# Mutating a nanobody against a HEPN AbiU2-like protein

The target, a HEPN AbiU2-like domain-containing protein from Burkholderiales: MQDRTATNTQRSSATIEERLQGVKSAVEAAQDEAILAVQFHETWRPTIADADLRRRMGHSFATHSFHIIRMALRREVLLALMRLWDKDSRAVKVTGIAELLRDKAFFDELVRERASRIGFRFDVTESMRDTLEPKRDQILALVRKYTHGKERPTLLERLTTLRHEQLAHRQTREPTDPAELQHTDEEVEEFYQDTLEIVGLMLSVFLGRAFDIAGDAKDVFQHHAKFFWAAARGERTAGHPFFKPRPE

The starting nanobody (VHH): EVQLVESGGGVVQPGGSLRLSCAASGFSIRDYLLYWYRQAAGIERELIASIDLKGGTNYVDSVKGRFTISRDNSENTMYLQMNSLRAEDTGLYYCAALNLLSAQTGEPDYWGQGTLVTVSS

Modelled complex:
Amino acid sequence: MQDRTATNTQRSSATIEERLQGVKSAVEAAQDEAILAVQFHETWRPTIADADLRRRMGHSFATHSFHIIRMALRREVLLALMRLWDKDSRAVKVTGIAELLRDKAFFDELVRERASRIGFRFDVTESMRDTLEPKRDQILALVRKYTHGKERPTLLERLTTLRHEQLAHRQTREPTDPAELQHTDEEVEEFYQDTLEIVGLMLSVFLGRAFDIAGDAKDVFQHHAKFFWAAARGERTAGHPFFKPRPE
Amino acid sequence: EVQLVESGGGVVQPGGSLRLSCAASGFSIRDYLLYWYRQAAGIERELIASIDLKGGTNYVDSVKGRFTISRDNSENTMYLQMNSLRAEDTGLYYCAALNLLSAQTGEPDYWGQGTLVTVSS
């Protein structure tokens, strides 16, 4: 069994710097993927959370198409999450970024690189480490939550299996019992929120970017989804040809 | 609204003491690197002291041993205790704050307006 720690210690500093630049690019891509997940999630969420929408769409000629759209939106959320956690891609994803953050030499170089750009009269390297290290530890804890569970197949494994089966020919497999999948919605919601948290932390740690994906992106797309579903129910909102603003 | 507001400046005789305060509003200082600059007439601002998130301090040689920077996160306030004041300490004193997590450069996120310290006989 080869000692990976000894091998990493003897690698050139240029190799570490190349890995750091590559991870910064991967974090940018993760931000884009996370924003896409928020777009789908916030468009989908009223189909579950808005009882009036469900009632009106569940009792009309629109009912079948409503269920198709709900299912399609949910599938796109799951696919975006799965792309962020993909282990088979040559592109570095969430789990690969976590492995690099566990590498002491890599994290030390990240701290040094961030501190070197500050240009402060006093050396800020240790202050930067004190700032970044808790955030790194949060990333690692959240990633471990989904990669090292003791339960039967982990949520990530179950989602990977479901994706693979739905891309395979349906004729070769019996569908999963819908009742057995009901408890999964709470697990998927937690996984979604944790994934957004991971990406936000990575933006801060690697790029110094203060972007609250779970809050700011959510607010924007929740607002848009509100007006889309109002129009789908036949409501006249701002922008409708017959919209009449309130007199006050 | 985000602000840093200095207070405690004034006129003092050589050898005297002053305590400057820097009160923050609109944000919490807990996660910030905090520091003091001073500016004498016709001269560029000079960083004189800093205090990090865990209370670690740094001073320039001209104030070391005479000035003490401190922070009180529960009061959202930083302090500069200035003892054994000299005529050379006369100037405007500014506080500044930088969040290292989001920092791209060493430019502070926030500056105070300054408080005047005059050391004269």

The site combined helical surface with neighbouring loops. The target's Phe120, Arg121 and Phe122 lay in a loop that met the nanobody's CDR1, CDR2 and framework. On the following helix, target Ser127 and Asp130 faced CDR2. CDR3 lay against the helices carrying target Arg114, Ile118, Met128, Thr131, Lys135 and Ser204, and reached the backbone of Leu207 and Gly208.

Numbering is sequential along each chain and follows no antibody scheme. All structures and binding outcomes here were computed, and none was measured. Each variant was built on and compared with the template, meaning the best design up to that point. Mutations always refer to the nanobody.

## The CDR3 backbone and the target's phenylalanine loop

Thr105Gly/Gly106Ser, in CDR3, gave a large predicted loss. Thr105 had only grazed target Arg117 and Ile118, while Gly106 had made a main-chain hydrogen bond with the backbone of Ile118. The variant could not be placed reliably on the target. Glycine allows backbone angles that serine disfavours, so moving it along by one position may have reshaped the loop, although neither mutation was tested alone.

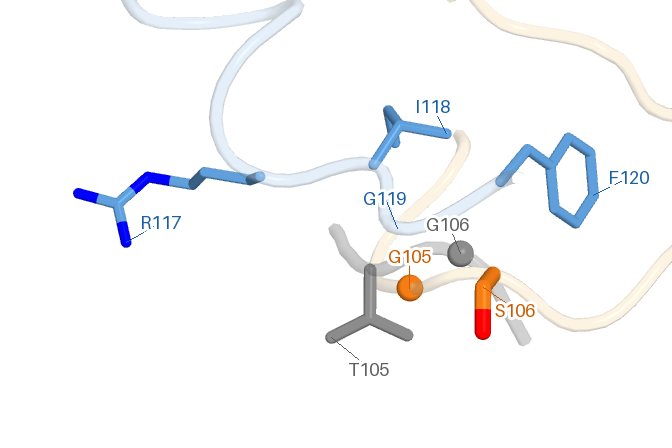
Thr105Gly/Gly106Ser near target Arg117, Ile118, Gly119 and Phe120, with old side chains in gray, new ones in orange and target residues in blue. These views use one predicted model apiece and draw its polar contacts as dashes; only those that persist from model to model count as bonds in the text.

Predicted affinity increased with Leu33Gly/Leu53Met, which became the template. In CDR1, Leu33 had rested against target Phe120, and the glycine kept no lasting contact. In CDR2, Met53 brushed target Thr131 just as the leucine had. Elsewhere, framework Glu46 gained a salt bridge to target Arg121, and the nanobody's Asp52 packed against target Ser127. The nanobody may have settled a little differently, but the gain could not be assigned to either mutation.

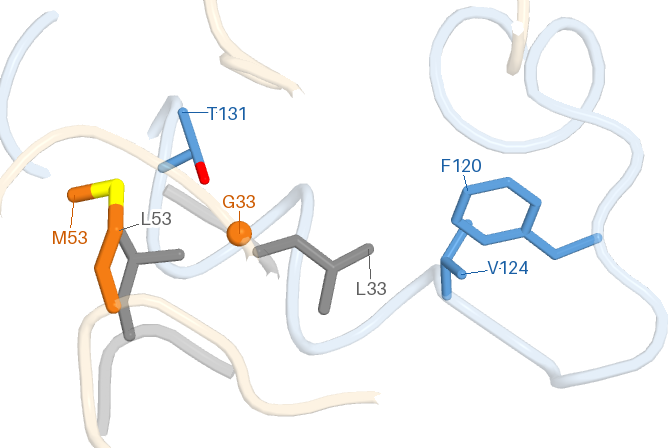
Leu33Gly/Leu53Met with target Phe120, Val124 and Thr131.

Ser50Ile/Ser102Gly was predicted to be very harmful. Ser50 in CDR2 had sat against target Phe122, and Ser102 in CDR3 had lightly touched target Arg114 and Gly208. No convincing complex emerged for the variant. A branched isoleucine could have crowded the phenylalanine, or the glycine could have loosened CDR3.

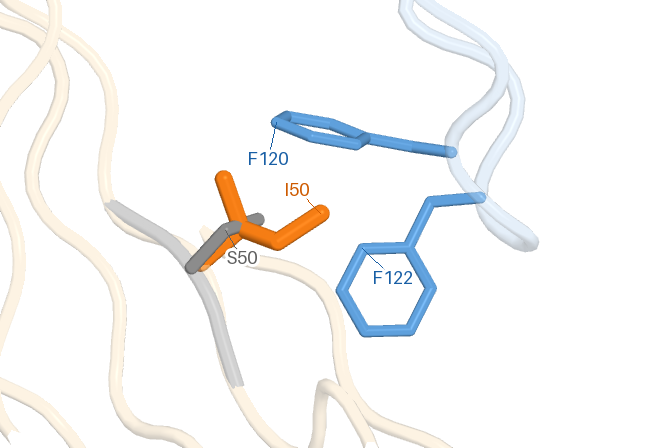
Ser50Ile beside target Phe120 and Phe122, with the variant overlaid on the template's pose.

## CDR2 and the acidic helix face

Lys54Gln sharply decreased predicted affinity. The lysine had lain against target Asp130, and with glutamine the binding mode became uncertain. The nanobody's own Asp52 was nearby, so this template may have needed a positive charge to offset the neighbouring acids.

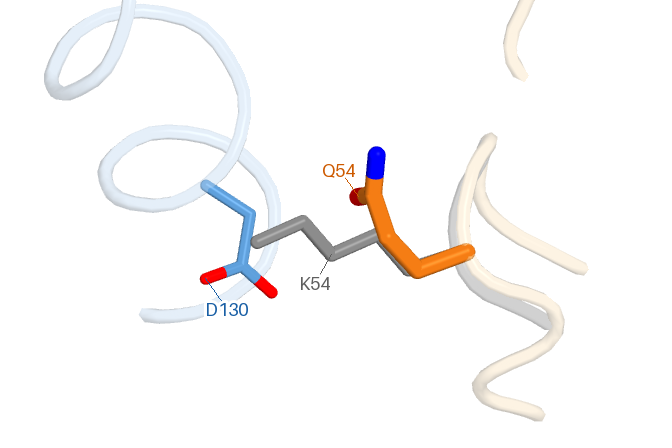
Lys54Gln and target Asp130, with the variant superimposed on the template's pose.

Gly56Arg brought a predicted gain and was carried forward. Where glycine had made no consistent contact, arginine lay along target Glu126 and formed a salt bridge with target Asp130. These acids sat about one helical turn apart, an arrangement that plausibly suited a long, positively charged side chain.

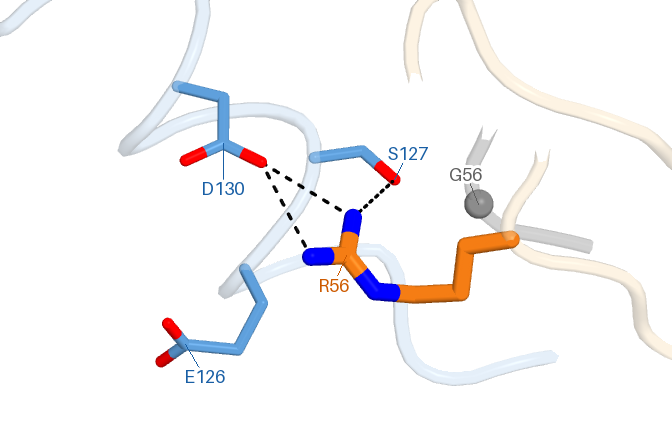
Gly56Arg with target Glu126, Ser127 and Asp130.

## CDR3 and the loop around target Gly208

Ser102Tyr was predicted to be helpful, and it joined the template. Serine had only skimmed the target, whereas tyrosine packed against target Ser204, Gly208, Arg209 and Ala210. A flat ring can lie close to the exposed backbone around a glycine, so the gain probably came from covering surface that serine could not reach.

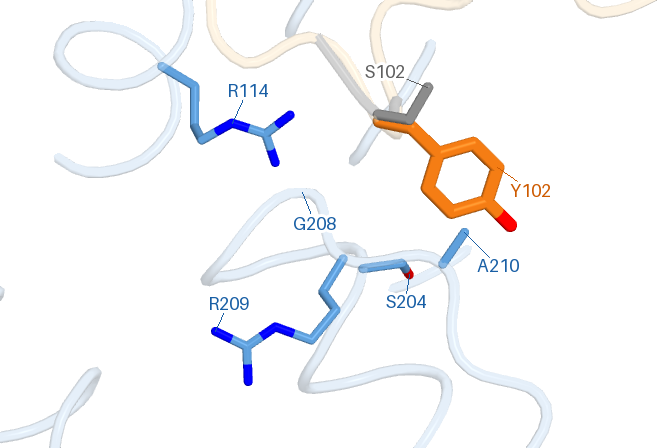
Ser102Tyr among target Arg114, Ser204, Gly208, Arg209 and Ala210.

## CDR1 and CDR2, from target Phe120 to Thr131

Tyr35Ile left predicted affinity about the same, so the template kept its tyrosine. Either side chain at this CDR1 position packed against target Phe120, suggesting that a ring was not essential. In the framework, Glu46 lost its salt bridge to target Arg121, and Val60 came away from target Arg121 and Phe122, at no evident net cost.

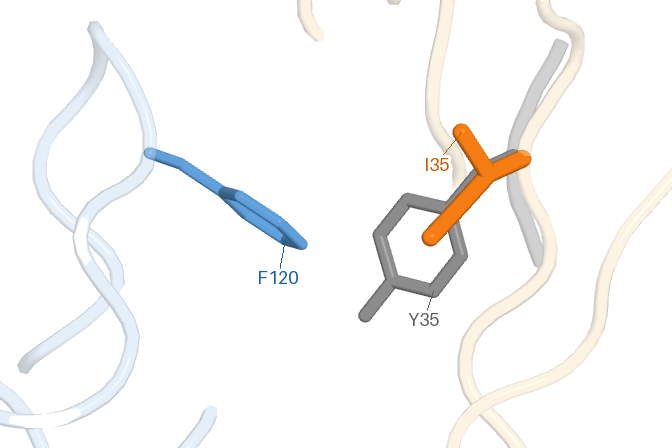
Tyr35Ile next to target Phe120.

A large predicted loss followed from Asp52Ile/Arg56Met. Asp52 had hydrogen-bonded to target Ser127, despite lying near the like charge of target Asp130. Isoleucine touched both residues but could not make that bond. Met56 kept the packing against target Glu126 without the salt bridge to Asp130, and framework Val60 lost touch with target Arg121. Nonpolar contact seemed a poor substitute for polar pairing here, even with the repulsion removed, though each mutation's share remained unknown.

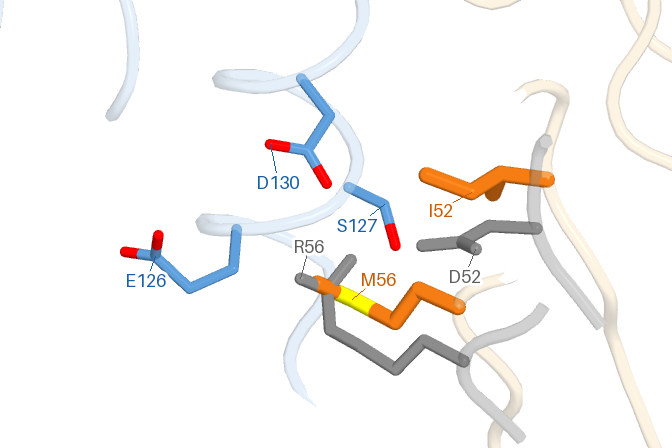
Asp52Ile/Arg56Met facing target Glu126, Ser127 and Asp130.

Tyr35Phe/Met53Leu was predicted to be harmless but no better, and the template stood. Phe35 met target Phe120 as tyrosine had, which suggested that the hydroxyl added little. Met53 had by this stage settled against target Thr131, and the restored leucine made only glancing contact. Both swaps largely preserved size and hydrophobic character.

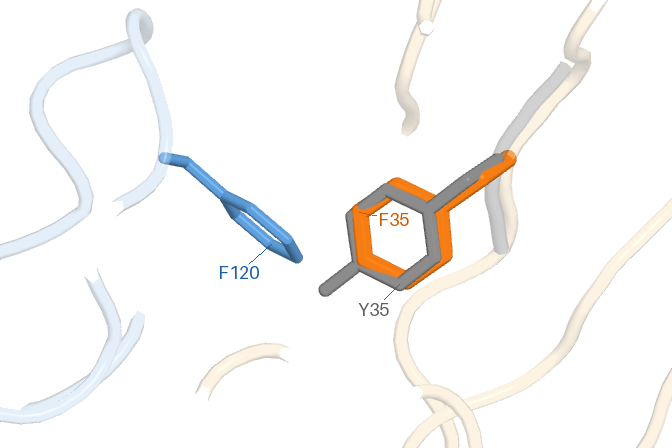
Tyr35Phe beside target Phe120.

With Tyr59Trp, the prediction was essentially unchanged, and the mutation was not kept. Both residues at this CDR2 position sat at the very edge of target Phe122, so the larger ring found no additional packing.

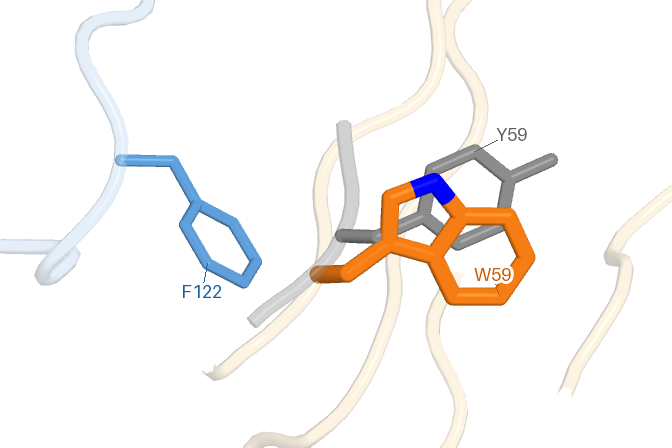
Tyr59Trp near target Phe122.

Lys54Ser was predicted to be neutral, and lysine stayed in the template. Serine replaced the lysine's packing against target Asp130 with a hydrogen bond to it. The contrast with Lys54Gln had two possible explanations: the short hydroxyl may have fitted where glutamine did not, or Arg56, absent from the earlier template, may now have supplied the positive charge. Because the backgrounds differed, the results did not establish that serine was better than glutamine.

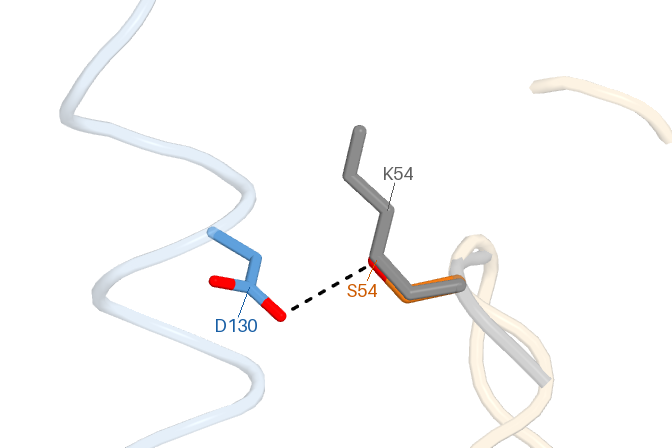
Lys54Ser with target Asp130.

## CDR3 against the target helices

Predicted affinity fell steeply with Leu101Trp. Leucine had packed against target Thr131, Lys135 and Ser204 while its backbone hydrogen-bonded to target Arg114. Tryptophan kept all of this and also reached target Leu132, Leu201 and Val205. However, the nanobody's Met53 and Leu100 both lost their packing against Thr131. The bulky indole may have wedged the surfaces apart, adding contacts of its own at its neighbours' expense.

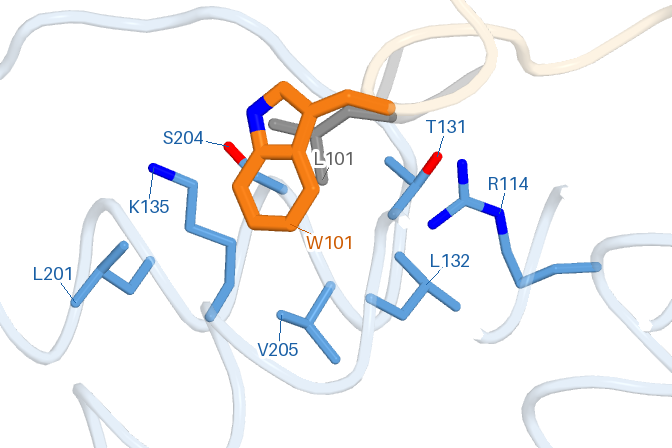
Leu101Trp among target Arg114, Thr131, Leu132, Lys135, Leu201, Ser204 and Val205.

Asp52Lys/Leu101Glu produced a large predicted loss, leaving no dependable model of the complex. On charge alone, Lys52 might have complemented target Asp130, and Glu101 target Lys135. But the pair removed the aspartate that bonded to target Ser127 and put a carboxylate where leucine had packed. Burying a charge is costly because it must shed water, although either mutation could have caused the loss.

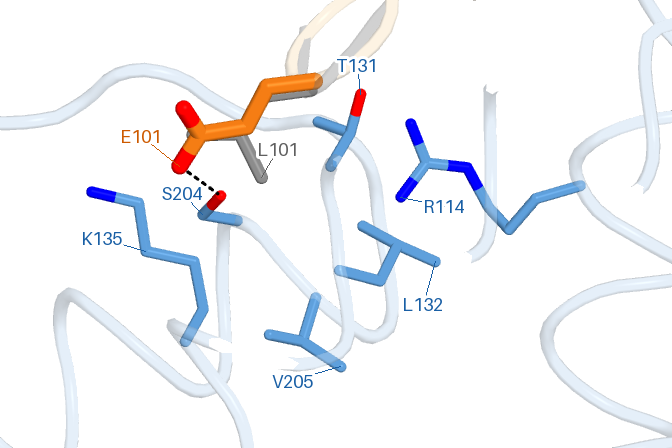
Leu101Glu with target Arg114, Thr131, Leu132, Lys135, Ser204 and Val205.

Tyr35Phe/Ala103Met decreased predicted affinity. Phe35 again kept the contact with target Phe120. Met103 packed against target Arg117 and Ile118 but lacked the backbone hydrogen bond that alanine had made to target Arg114. Target Ile118 also lost its packing with Leu100 and its backbone bond with Gly106, both in CDR3, while the nanobody's Met53 left target Thr131. This pattern suggested a displaced CDR3. Tyr35Phe had been tolerated in another pair, but Ala103Met was never tested alone, so the cause remained unproven.

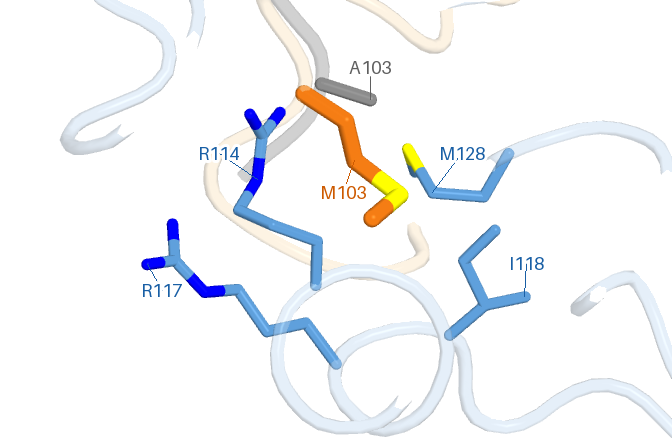
Ala103Met near target Arg114, Arg117, Ile118 and Met128.

Asn58Trp/Leu100Gln was predicted to be severely harmful. Asn58 in CDR2 had rested on target Phe122. Leu100 had nestled among target Ile118, Ser127, Met128 and Thr131, with its backbone bonded to target Arg114. The variant had no well-defined position on the target, so there were no new contacts to inspect. A polar amide in a largely hydrophobic spot and an oversized ring beside Phe122 were both plausible causes.

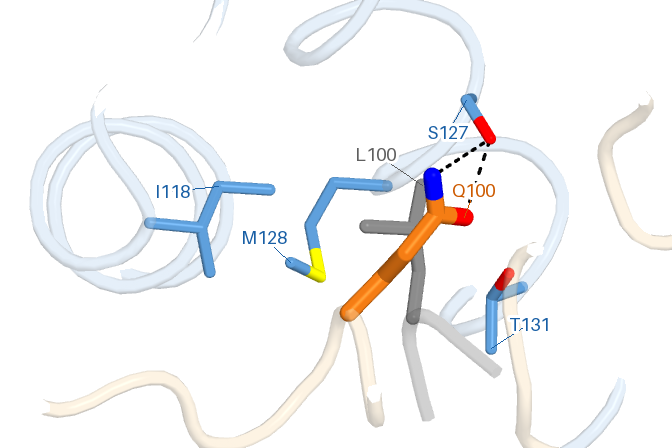
Leu100Gln among target Ile118, Ser127, Met128 and Thr131.

## The whole interface

The best design was Leu33Gly/Leu53Met/Gly56Arg/Ser102Tyr, a large predicted gain over the starting nanobody.

Its sequence: EVQLVESGGGVVQPGGSLRLSCAASGFSIRDYGLYWYRQAAGIERELIASIDMKGRTNYVDSVKGRFTISRDNSENTMYLQMNSLRAEDTGLYYCAALNLLYAQTGEPDYWGQGTLVTVSS

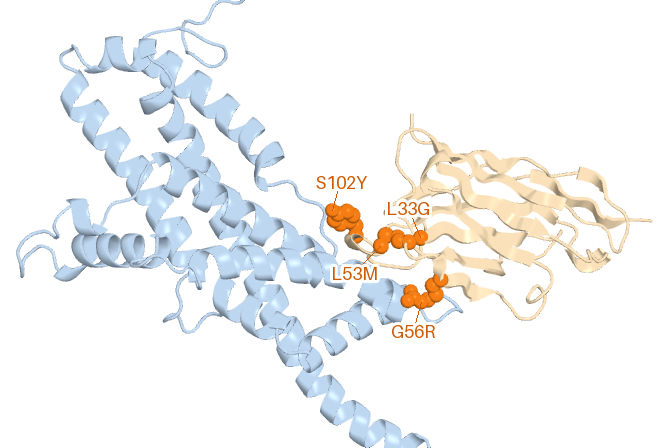
The final complex, with the target in pale blue, the nanobody in pale orange and the side chains that differ from the start as orange spheres.

In CDR3, the predictions favoured leucine-sized hydrophobic residues at 100 and 101, and a tyrosine at 102 covering target Ser204 and the loop from Gly208 to Ala210. They also favoured keeping Ala103 and Gly106 small, probably to preserve the loop's backbone hydrogen bonds to target Arg114 and Ile118.

In CDR2, they favoured polar partners for the acidic helix: a hydrogen-bonding residue at 52 for target Ser127, and arginine at 56 for target Glu126 and Asp130. With that arginine present, either lysine or serine served at 54. Against the target's phenylalanine loop, nanobody position 35 accepted tyrosine, phenylalanine or isoleucine, while the best design kept the compact Ser50 and Asn58.

The changes to avoid, on these predictions, were extra bulk at 101 and glutamine at 54 in a design lacking Arg56. The paired mutations also argued, less directly, against polar or charged replacements for the CDR3 leucines, nonpolar residues at both 52 and 56, larger side chains at 50, 58 or 103, and moving the glycine at 106.